# Minibinder against a sigma-70 region 4 domain protein

## The site and the problem it poses

The surface to be recognized here mixes two kinds of chemistry. Tyrosines offer broad aromatic faces that want greasy or aromatic partners, but each also carries a hydroxyl that can hydrogen-bond. Around them lie lysines and an arginine, which favor acidic partners, along with a glutamate that favors basic ones. A binder has to cover the rings while placing its own charges with care, because an acid that suits one spot may sit a short step from another acid.

The target is an RNA polymerase sigma-70 region 4 domain-containing protein from Eubacteriales. Region 4 of sigma factors is best known for recognizing the promoter −35 element. The binder is a three-helix minibinder of 87 residues.

Structures and outcomes alike are computed; no binding change described here has been confirmed by measurement.

Target sequence: MSNTLNRIRKYRELLADINEIDIRIQELEEDILGISGQGMEERTGKTYKITSSVEQQAEKLIEKKEQLYREQIIKKRELKRIENAITILTEEERDIMQIVHIEHRKYYVVQEKLKLSYQRVKQLEKQAAKKMEKYIY

Starting binder sequence: SDKILRELMDDFFDKIDKSLDSFAEDWKASGHDIEVLLKDLKIAKRLFDEFIESLKKNGISEEQIRSASRFALKMISRDVAAVVSSQ

Predicted starting complex, target first:
């Protein structure tokens, strides 16, 4: 299976990963706010050690949140590359990519929809993958 | 059920698709040797019989078996004919 097709087949996983990262970021924001409330105490000789530990913990969570944002941006770019590449396909070529490679259905499903032989579907798939290559880099 | 029927259909057509890939390759390489076609038809018949037996073993209704049988035979016939008529 071509590299282009392998990347298209990851579309739904990629979308799920992006949504999962959103959830994890929301959880981190809640944790950071909880820690920040604790860290609003003024530094005194009596509370210095506890306050410093709270600040260090919050900084670690902020850095983790930034790492998740960067990871999500990379995944969002990949999603957009796949979506853009699909826009240049014919309706038949789109149906093949959607049904076989995004939805992971078998060829007979798209063959029945399009009223095409297995060989003709494989031909269109190859042509589509070739068209998409320059946009899935 | 519809889920079991879909799974059995998917499994069957996975095997048919692989057989068609081999048939298309062998048909071209042999220069359209009739023995290649006869071999593929024998394989397709075996896969089809196994498919029908699997539907029966899994309690698929007789009406659904006849419908799936008609669909499978139509698809195989069209796909074999496309290979035979190809270069």
């Amino acid at each position: 299976m071509s590299n282009t097709l392998n990347r298209i087949r990851k579309y739904r996983e990629l979308l799920a990963d992006i949504n999962e990262i959103d959830i994890r970021i929301q959880e981190l924001e809640e944790d950071i706010l909880g820690i920040s409330g604790q860290g609003m105490e003024e530094r005194t000789g009596k509370t210095y050690k506890i306050t410093s530990s709270v600040e260090q913990q919050a900084e670690k969570l902020i850095e983790k949140k930034e790492q998740l944002y960067r990871e999500q941006i990379i995944k969002k770019r990949e999603l957009k590359r796949i979506e853009n590449a699909i826009t240049i396909l014919t309706e038949e070529e789109r149906d093949i990519m959607q049904i076989v490679h995004i939805e992971h259905r078998k060829y007979y499903v798209v063959q029945e929809k399009l009223k095409l032989s297995y060989q003709r579907v494989k031909q269109l798939e190859k042509q589509a993958a070739k068209k998409m290559e320059k946009y899935i880099y | 059920s519809d889920k079991i029927l879909r799974e059995l259909m998917d499994d069957f057509f996975d095997k048919i698709d692989k057989s068609l890939d081999s048939f298309a390759e062998d048909w071209k390489a042999s220069g359209h040797d009739i023995e290649v076609l006869l071999k593929d038809l024998k394989i397709a018949k075996r896969l089809f019989d196994e498919f029908i037996e699997s539907l029966k073993k899994n309690g698929i209704s007789e009406e659904q078996i006849r419908s799936a049988s008609r669909f499978a035979l139509k698809m195989i016939s069209r796909d074999v004919a496309a290979v035979v008529s190809s270069q």

The target site runs from Arg105 to Gln119, with helical stretches on either side of a loop at Lys115, Leu116 and Ser117. Two binder helices cover it. On helix 1, Met9 and Phe13 lie against target Tyr108, Leu20 rests on target Tyr118, and Asp10 and Asp14 face target Lys106. Asp17 and Asp21 also reach target Tyr118. On helix 3, Phe71 and Met75 cover target Tyr108, while Asp79 hydrogen-bonds to target Gln111 and to the backbone of target Tyr118. Arg78 lies by target Ser117 and Val83 by target Gln119. Helix 2 makes no direct contact.

Each trial changes one residue of the template, meaning the best design so far.

## Trial 1: Ala82→Gly

Ala82 sits near the end of binder helix 3, where its small side chain only grazes target Ser117 and Gln119. The swap strips it to a bare hydrogen.

Applied to this binder, Ala82→Gly is predicted to be beneficial for binding the target, by a clear margin. It becomes part of the template.

Gly82 keeps only a light touch on target Ser117, while Arg78, one turn earlier, now also lies against target Lys115. A plausible reason is that the smaller residue leaves more room for its neighbors to settle against the loop.

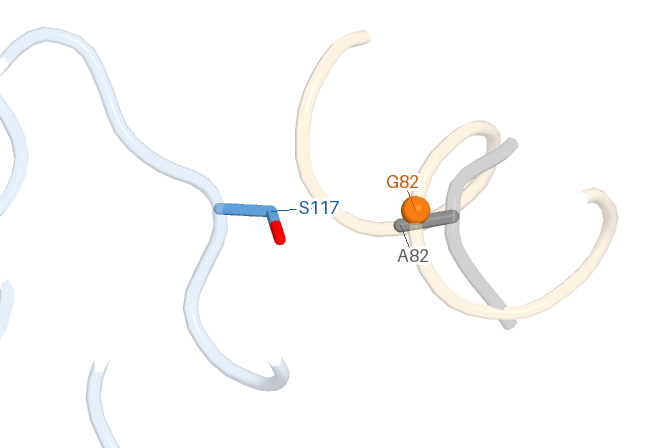
Close-up of Ala82→Gly, with the old side chain gray, the new one orange and target Ser117 blue. Here and below, any dashes link polar atoms that lie close in one sampled model; the text goes by what most predictions agree on, which may be fewer bonds.

## Trial 2: Asp79→His

Asp79 on binder helix 3 is a polar anchor: it hydrogen-bonds to target Gln111 and to the backbone of target Tyr118, and also rests against that tyrosine. Histidine is larger, with a ring in place of the compact carboxylate.

Introducing Asp79→His is predicted to lower binding to the target, and by a large amount. The template stays as it was.

The modelled complex is too uncertain for His79's contacts to be read. The likely trouble is that a bulky ring cannot stand in for a short side chain bonded at two points.

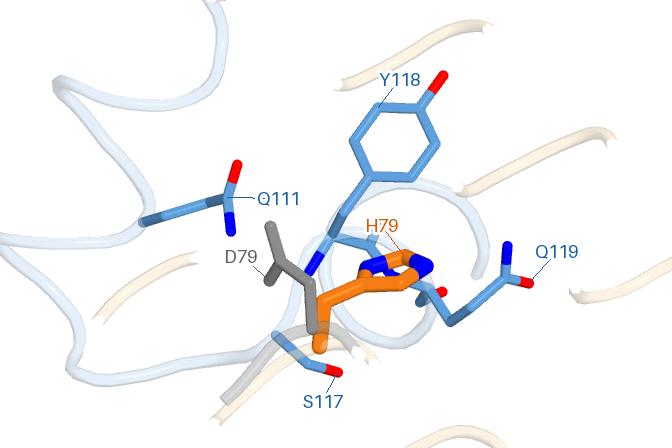
Close-up of Asp79→His, laid onto the earlier design's pose, with target Gln111, Ser117, Tyr118 and Gln119.

## Trial 3: Val83→Ile

Val83 follows Gly82 on helix 3 and lies against target Gln119. Isoleucine is equally greasy but one carbon longer.

Our model suggests that Val83→Ile strongly hinders recognition of the target. The template is unchanged.

Ile83 makes only a glancing contact with target Gln119, and Arg78 no longer lies against target Lys115. Since the two side chains are so alike in character, the extra size is the probable cause: the longer chain may not fit this edge of the interface.

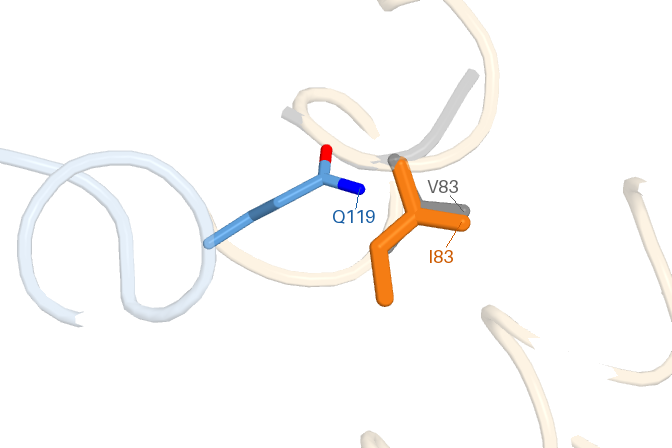
Close-up of Val83→Ile, with target Gln119.

## Trial 4: Asp49→Asn

Asp49 lies on helix 2, away from the target, and touches nothing on it. The swap keeps the shape nearly constant and removes a negative charge.

Shown here is the binder carrying Asp49→Asn, which is predicted to outperform the template in binding the target. The swap is carried forward.

Asn49 does not reach the target either, and no other contact changes. The contacts therefore leave the gain unexplained; an effect of the lost charge on the binder itself is possible but not shown.

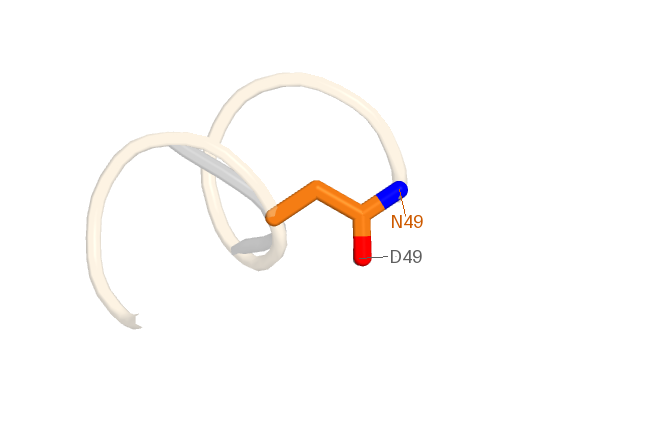
Close-up of Asp49→Asn, with no target residue near enough to be drawn.

## Trial 5: Lys74→Arg

Lys74 on helix 3 has mixed surroundings. In the template it forms a salt bridge with target Glu112, yet it also sits close to target Lys115, which carries the same charge. Arginine keeps the positive charge on a larger head group.

Bearing the Lys74→Arg substitution, the binder is predicted to bind the target with essentially unchanged strength. The template keeps Lys74.

Arg74 reproduces both features, the salt bridge and the nearby like charge. With the charge preserved, so is the balance of attraction and repulsion, which probably accounts for the result.

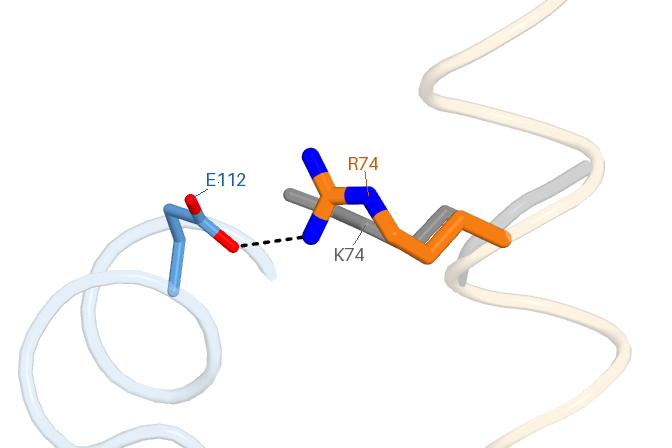
Close-up of Lys74→Arg, with target Glu112.

## Trial 6: Ser69→Ala

Ser69 is on helix 3, before the residues that meet the target, and has no contact with it. The swap trades a small polar side chain for a methyl group.

In the event of Ser69→Ala, predicted affinity for the target will probably increase. Ala69 enters the template.

The new residue touches nothing on the target, and the listed contacts elsewhere hold steady. Any explanation has to be indirect: alanine generally favors helices more than serine does, so a steadier helix 3 is one possibility.

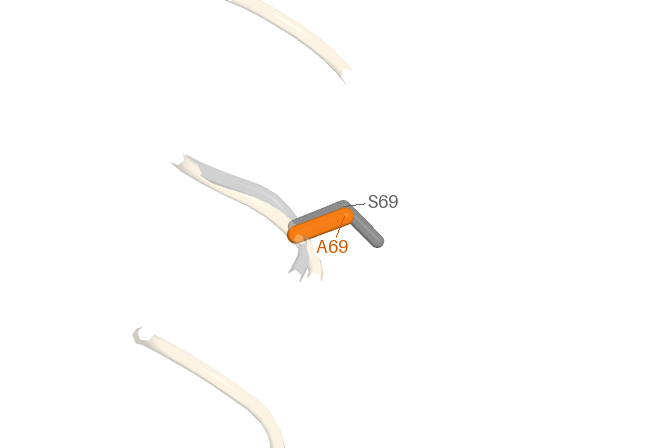
Close-up of Ser69→Ala, with no target residue near enough to be drawn.

## Trial 7: Lys28→Gln

Lys28 lies toward the end of helix 1, beyond the part that meets the target, and makes no contact there. Glutamine is similar in length but uncharged.

Applied to this binder, Lys28→Gln is predicted to be neutral for binding the target. The template retains Lys28.

Gln28 also stays clear of the target. A charge this far from the interface probably has little influence on it.

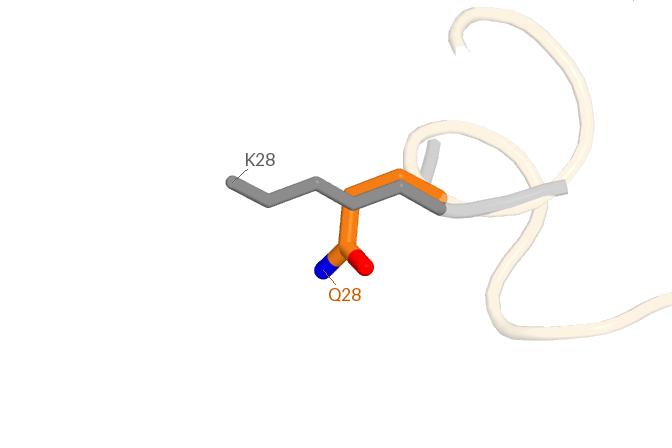
Close-up of Lys28→Gln, with no target residue near enough to be drawn.

## Trial 8: Phe48→Tyr

Phe48 is on helix 2 and does not touch the target. Tyrosine keeps the aromatic ring and adds a hydroxyl.

Introducing Phe48→Tyr is predicted to lower binding to the target, and the drop is large. Phe48 stays in the template.

Tyr48 has no target contact, and Arg78 even gains a hydrogen bond to the backbone of target Gln111, so the interface does not account for the loss. If Phe48 is packed among the binder's own helices, the added polar group could disturb them, though the contacts cannot confirm it.

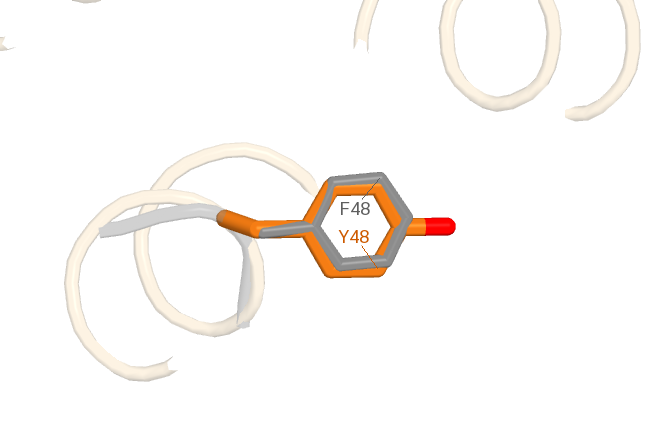
Close-up of Phe48→Tyr, with no target residue near enough to be drawn.

## Trial 9: Leu41→Lys

Leu41, also on helix 2, is another residue without a target contact. The swap replaces a greasy side chain with a long, positively charged one.

Our model suggests that Leu41→Lys does not affect recognition of the target to any meaningful degree. The template keeps leucine.

Lys41 makes no contact with the target. The position seems to tolerate charge, perhaps because it is exposed to water.

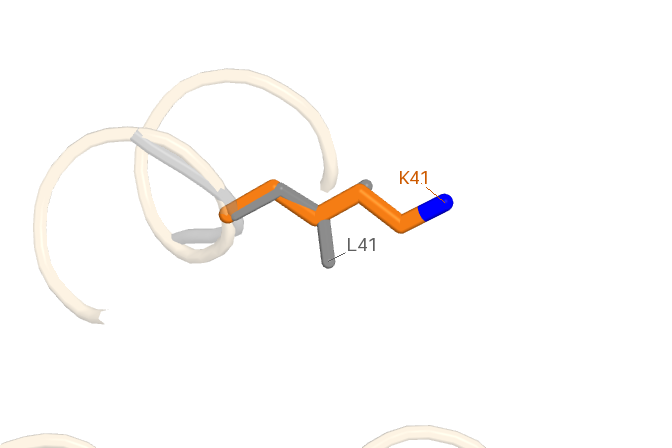
Close-up of Leu41→Lys, with no target residue near enough to be drawn.

## Trial 10: Asp79→Asn

This trial returns to Asp79, with its hydrogen bonds to target Gln111 and the backbone of target Tyr118. Asparagine matches aspartate closely in size but has no charge.

Shown here is the binder carrying Asp79→Asn, which is predicted to match the template in binding the target. Asp79 remains.

Asn79 keeps both hydrogen bonds and its contact with target Tyr118, and Arg78 gains a hydrogen bond to the backbone of target Gln111. Compact size and hydrogen-bonding ability therefore seem to matter more here than negative charge, which also fits the poor showing of histidine.

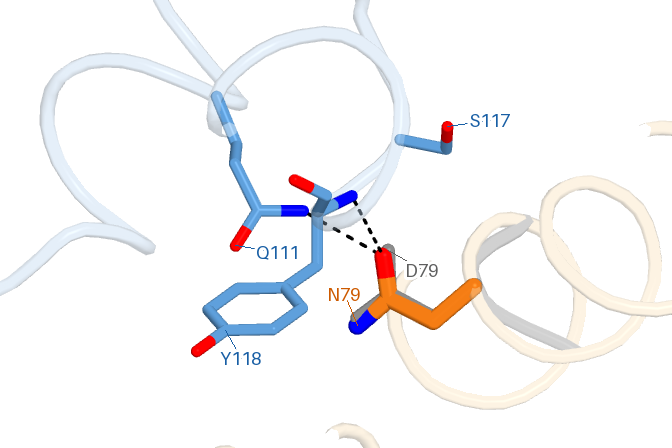
Close-up of Asp79→Asn, with target Gln111, Ser117 and Tyr118.

## Trial 11: Phe13→Met

Phe13 on helix 1 sets its ring against target Tyr108. Methionine is also greasy, but flexible and without a ring.

Bearing the Phe13→Met substitution, the binder is predicted to bind the target less strongly. The template holds on to Phe13.

Met13 still lies against target Tyr108, so the contact survives in name. The likely loss is in quality, since a flexible chain gives up the ring-to-ring character of the original pairing.

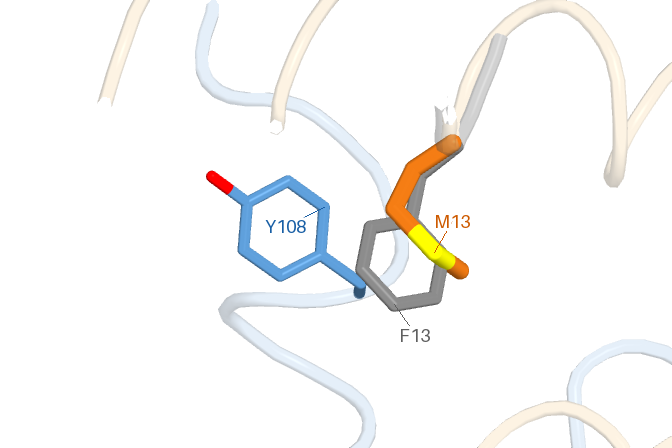
Close-up of Phe13→Met, with target Tyr108.

## Trial 12: Asp17→Ile

Asp17 sits mid-helix 1 and rests against target Tyr118. Isoleucine swaps its charge for a branched, greasy side chain.

In the event of Asp17→Ile, predicted affinity for the target will probably decrease. Asp17 stays.

Ile17 touches both target Tyr107 and Tyr118, but Asp21 loses its hydrogen bond and its contact with target Tyr118, and Asp79 no longer rests on that residue. The new greasy contact probably comes at the expense of these neighbors.

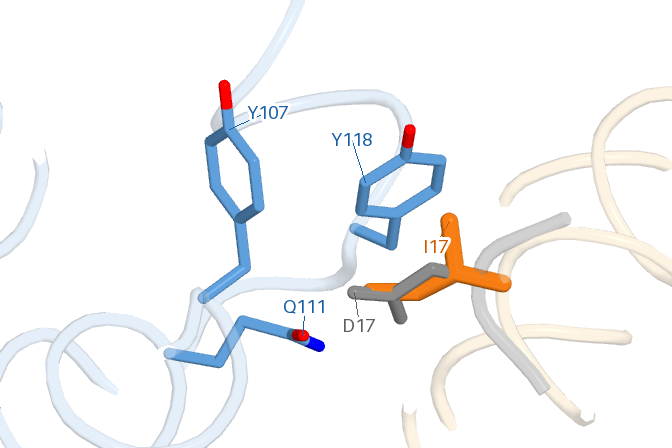
Close-up of Asp17→Ile, with target Tyr107, Gln111 and Tyr118.

## Trial 13: Asp14→Glu

Asp14 on helix 1 lies against target Lys106 and forms a salt bridge with it. Glutamate carries the same charge on a longer chain.

Applied to this binder, Asp14→Glu is predicted to be neutral for binding the target. The template keeps aspartate.

Glu14 retains the salt bridge but loses the closer packing against target Lys106. Keeping the opposite charge is probably enough to hold the level.

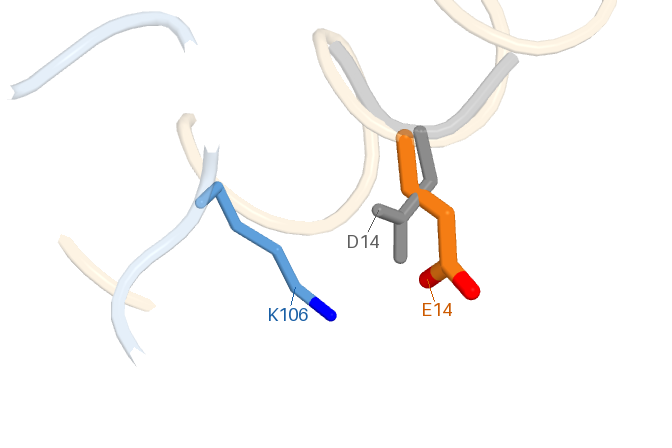
Close-up of Asp14→Glu, with target Lys106.

## Trial 14: Lys74→Ala

Here Lys74, with its salt bridge to target Glu112 and its like-charged neighbor Lys115, is cut back to a methyl group.

Introducing Lys74→Ala is predicted to leave binding to the target intact. Lys74 remains in the template.

Ala74 has no target contact. Nearby, Met75 shifts from target Tyr108 to Glu112, and Arg78 loses a salt bridge with Glu112. The swap removes an attraction and a repulsion together, which may be why the two roughly cancel.

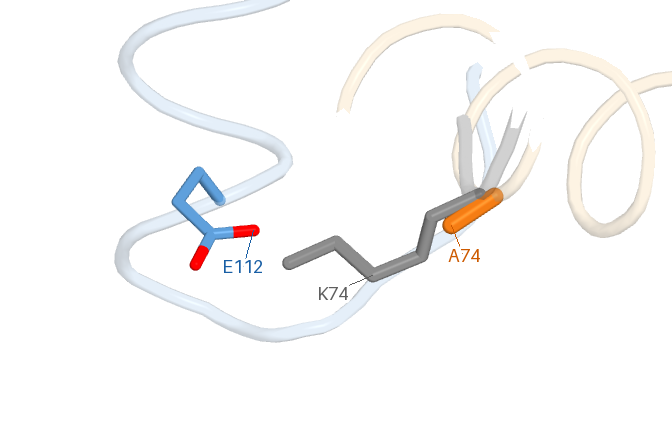
Close-up of Lys74→Ala, with target Glu112.

## Trial 15: Asp17→Trp

Asp17, resting on target Tyr118, is now exchanged for the largest aromatic side chain.

Our model suggests that Asp17→Trp hinders recognition of the target. The template still carries Asp17.

Trp17 spreads over target Lys106, Tyr107, Tyr108 and Tyr118 and hydrogen-bonds to Gln111, while Arg78 gains a hydrogen bond to the backbone of Gln111. In exchange, Arg6 leaves target Arg105, Asp14 no longer lies against Lys106, and Asp21 loses its hydrogen bond to Tyr118. As with isoleucine, added bulk appears to displace established neighbors.

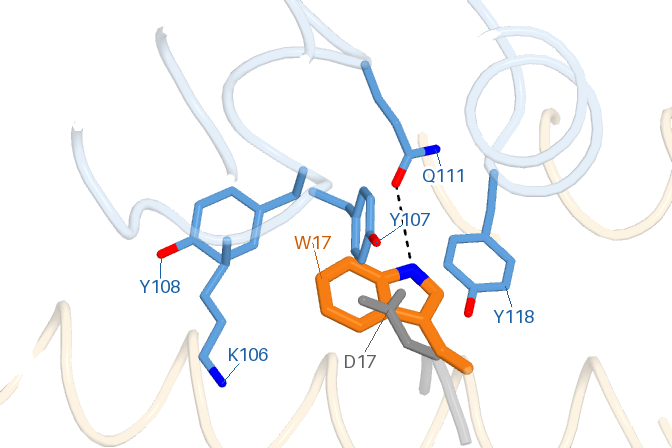
Close-up of Asp17→Trp, with target Lys106, Tyr107, Tyr108, Gln111 and Tyr118.

## Trial 16: Asp14→Ser

Asp14, the salt-bridge partner of target Lys106, is replaced by a shorter, uncharged residue that can still hydrogen-bond.

Shown here is the binder carrying Asp14→Ser, which is predicted to match the template in binding the target. Asp14 stays.

Ser14 exchanges the salt bridge for a hydrogen bond to target Lys106. A polar partner may be sufficient here, perhaps because Asp10 also lies against the same lysine.

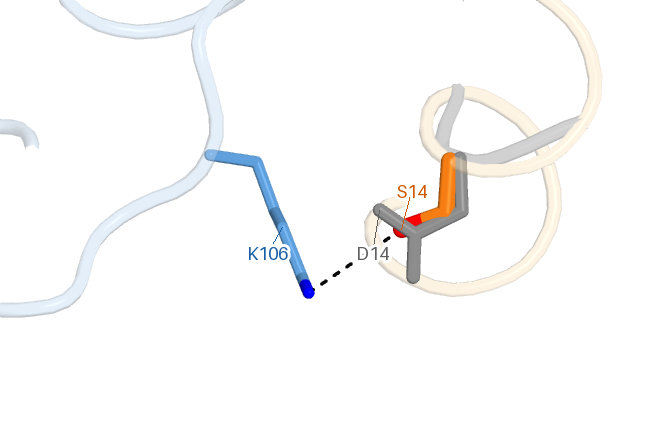
Close-up of Asp14→Ser, with target Lys106.

## The best design

The best design carries Ala82→Gly, Asp49→Asn and Ser69→Ala, and is predicted to bind far better than the starting binder.

Best binder sequence: SDKILRELMDDFFDKIDKSLDSFAEDWKASGHDIEVLLKDLKIAKRLFNEFIESLKKNGISEEQIRSAARFALKMISRDVAGVVSSQ

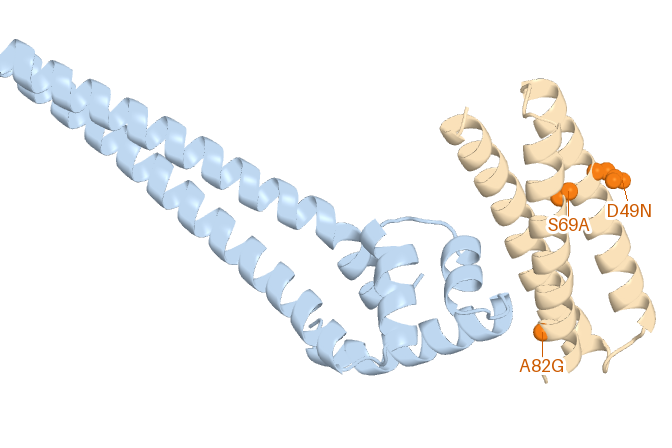
The whole complex, target pale blue and binder pale orange, with the side chains that differ from the start as orange spheres.

## What this target wants from a binder

The predictions favor a greasy, partly aromatic surface over target Tyr108. Position 13 prefers phenylalanine to methionine; Met9, Phe71 and Met75 share the task but are either untested or, like Met75, seen only shifting when a neighbor changes.

Around target Tyr118, they favor small polar residues over bulk. Position 17 does better with aspartate than with isoleucine or tryptophan, even though both larger residues touch more of the target. Position 79 needs a compact hydrogen-bonding side chain: aspartate and asparagine serve equally, while histidine fares badly. Asp21 seems worth protecting, since its hydrogen bond disappears in both weaker position 17 variants, but it is never tested directly.

Charge is more forgiving than it looks. Opposite target Lys106, position 14 accepts aspartate, glutamate or serine. Between target Glu112 and Lys115, position 74 accepts lysine, arginine or alanine.

At the end of helix 3, the predictions favor staying slim: glycine over alanine at position 82, and valine over isoleucine at 83. Away from the interface, Asn49 and Ala69 help for reasons the contacts do not reveal, and Phe48 is best left without a hydroxyl. Above all, avoid judging a swap by the contacts it adds; what it costs the neighbors can matter more.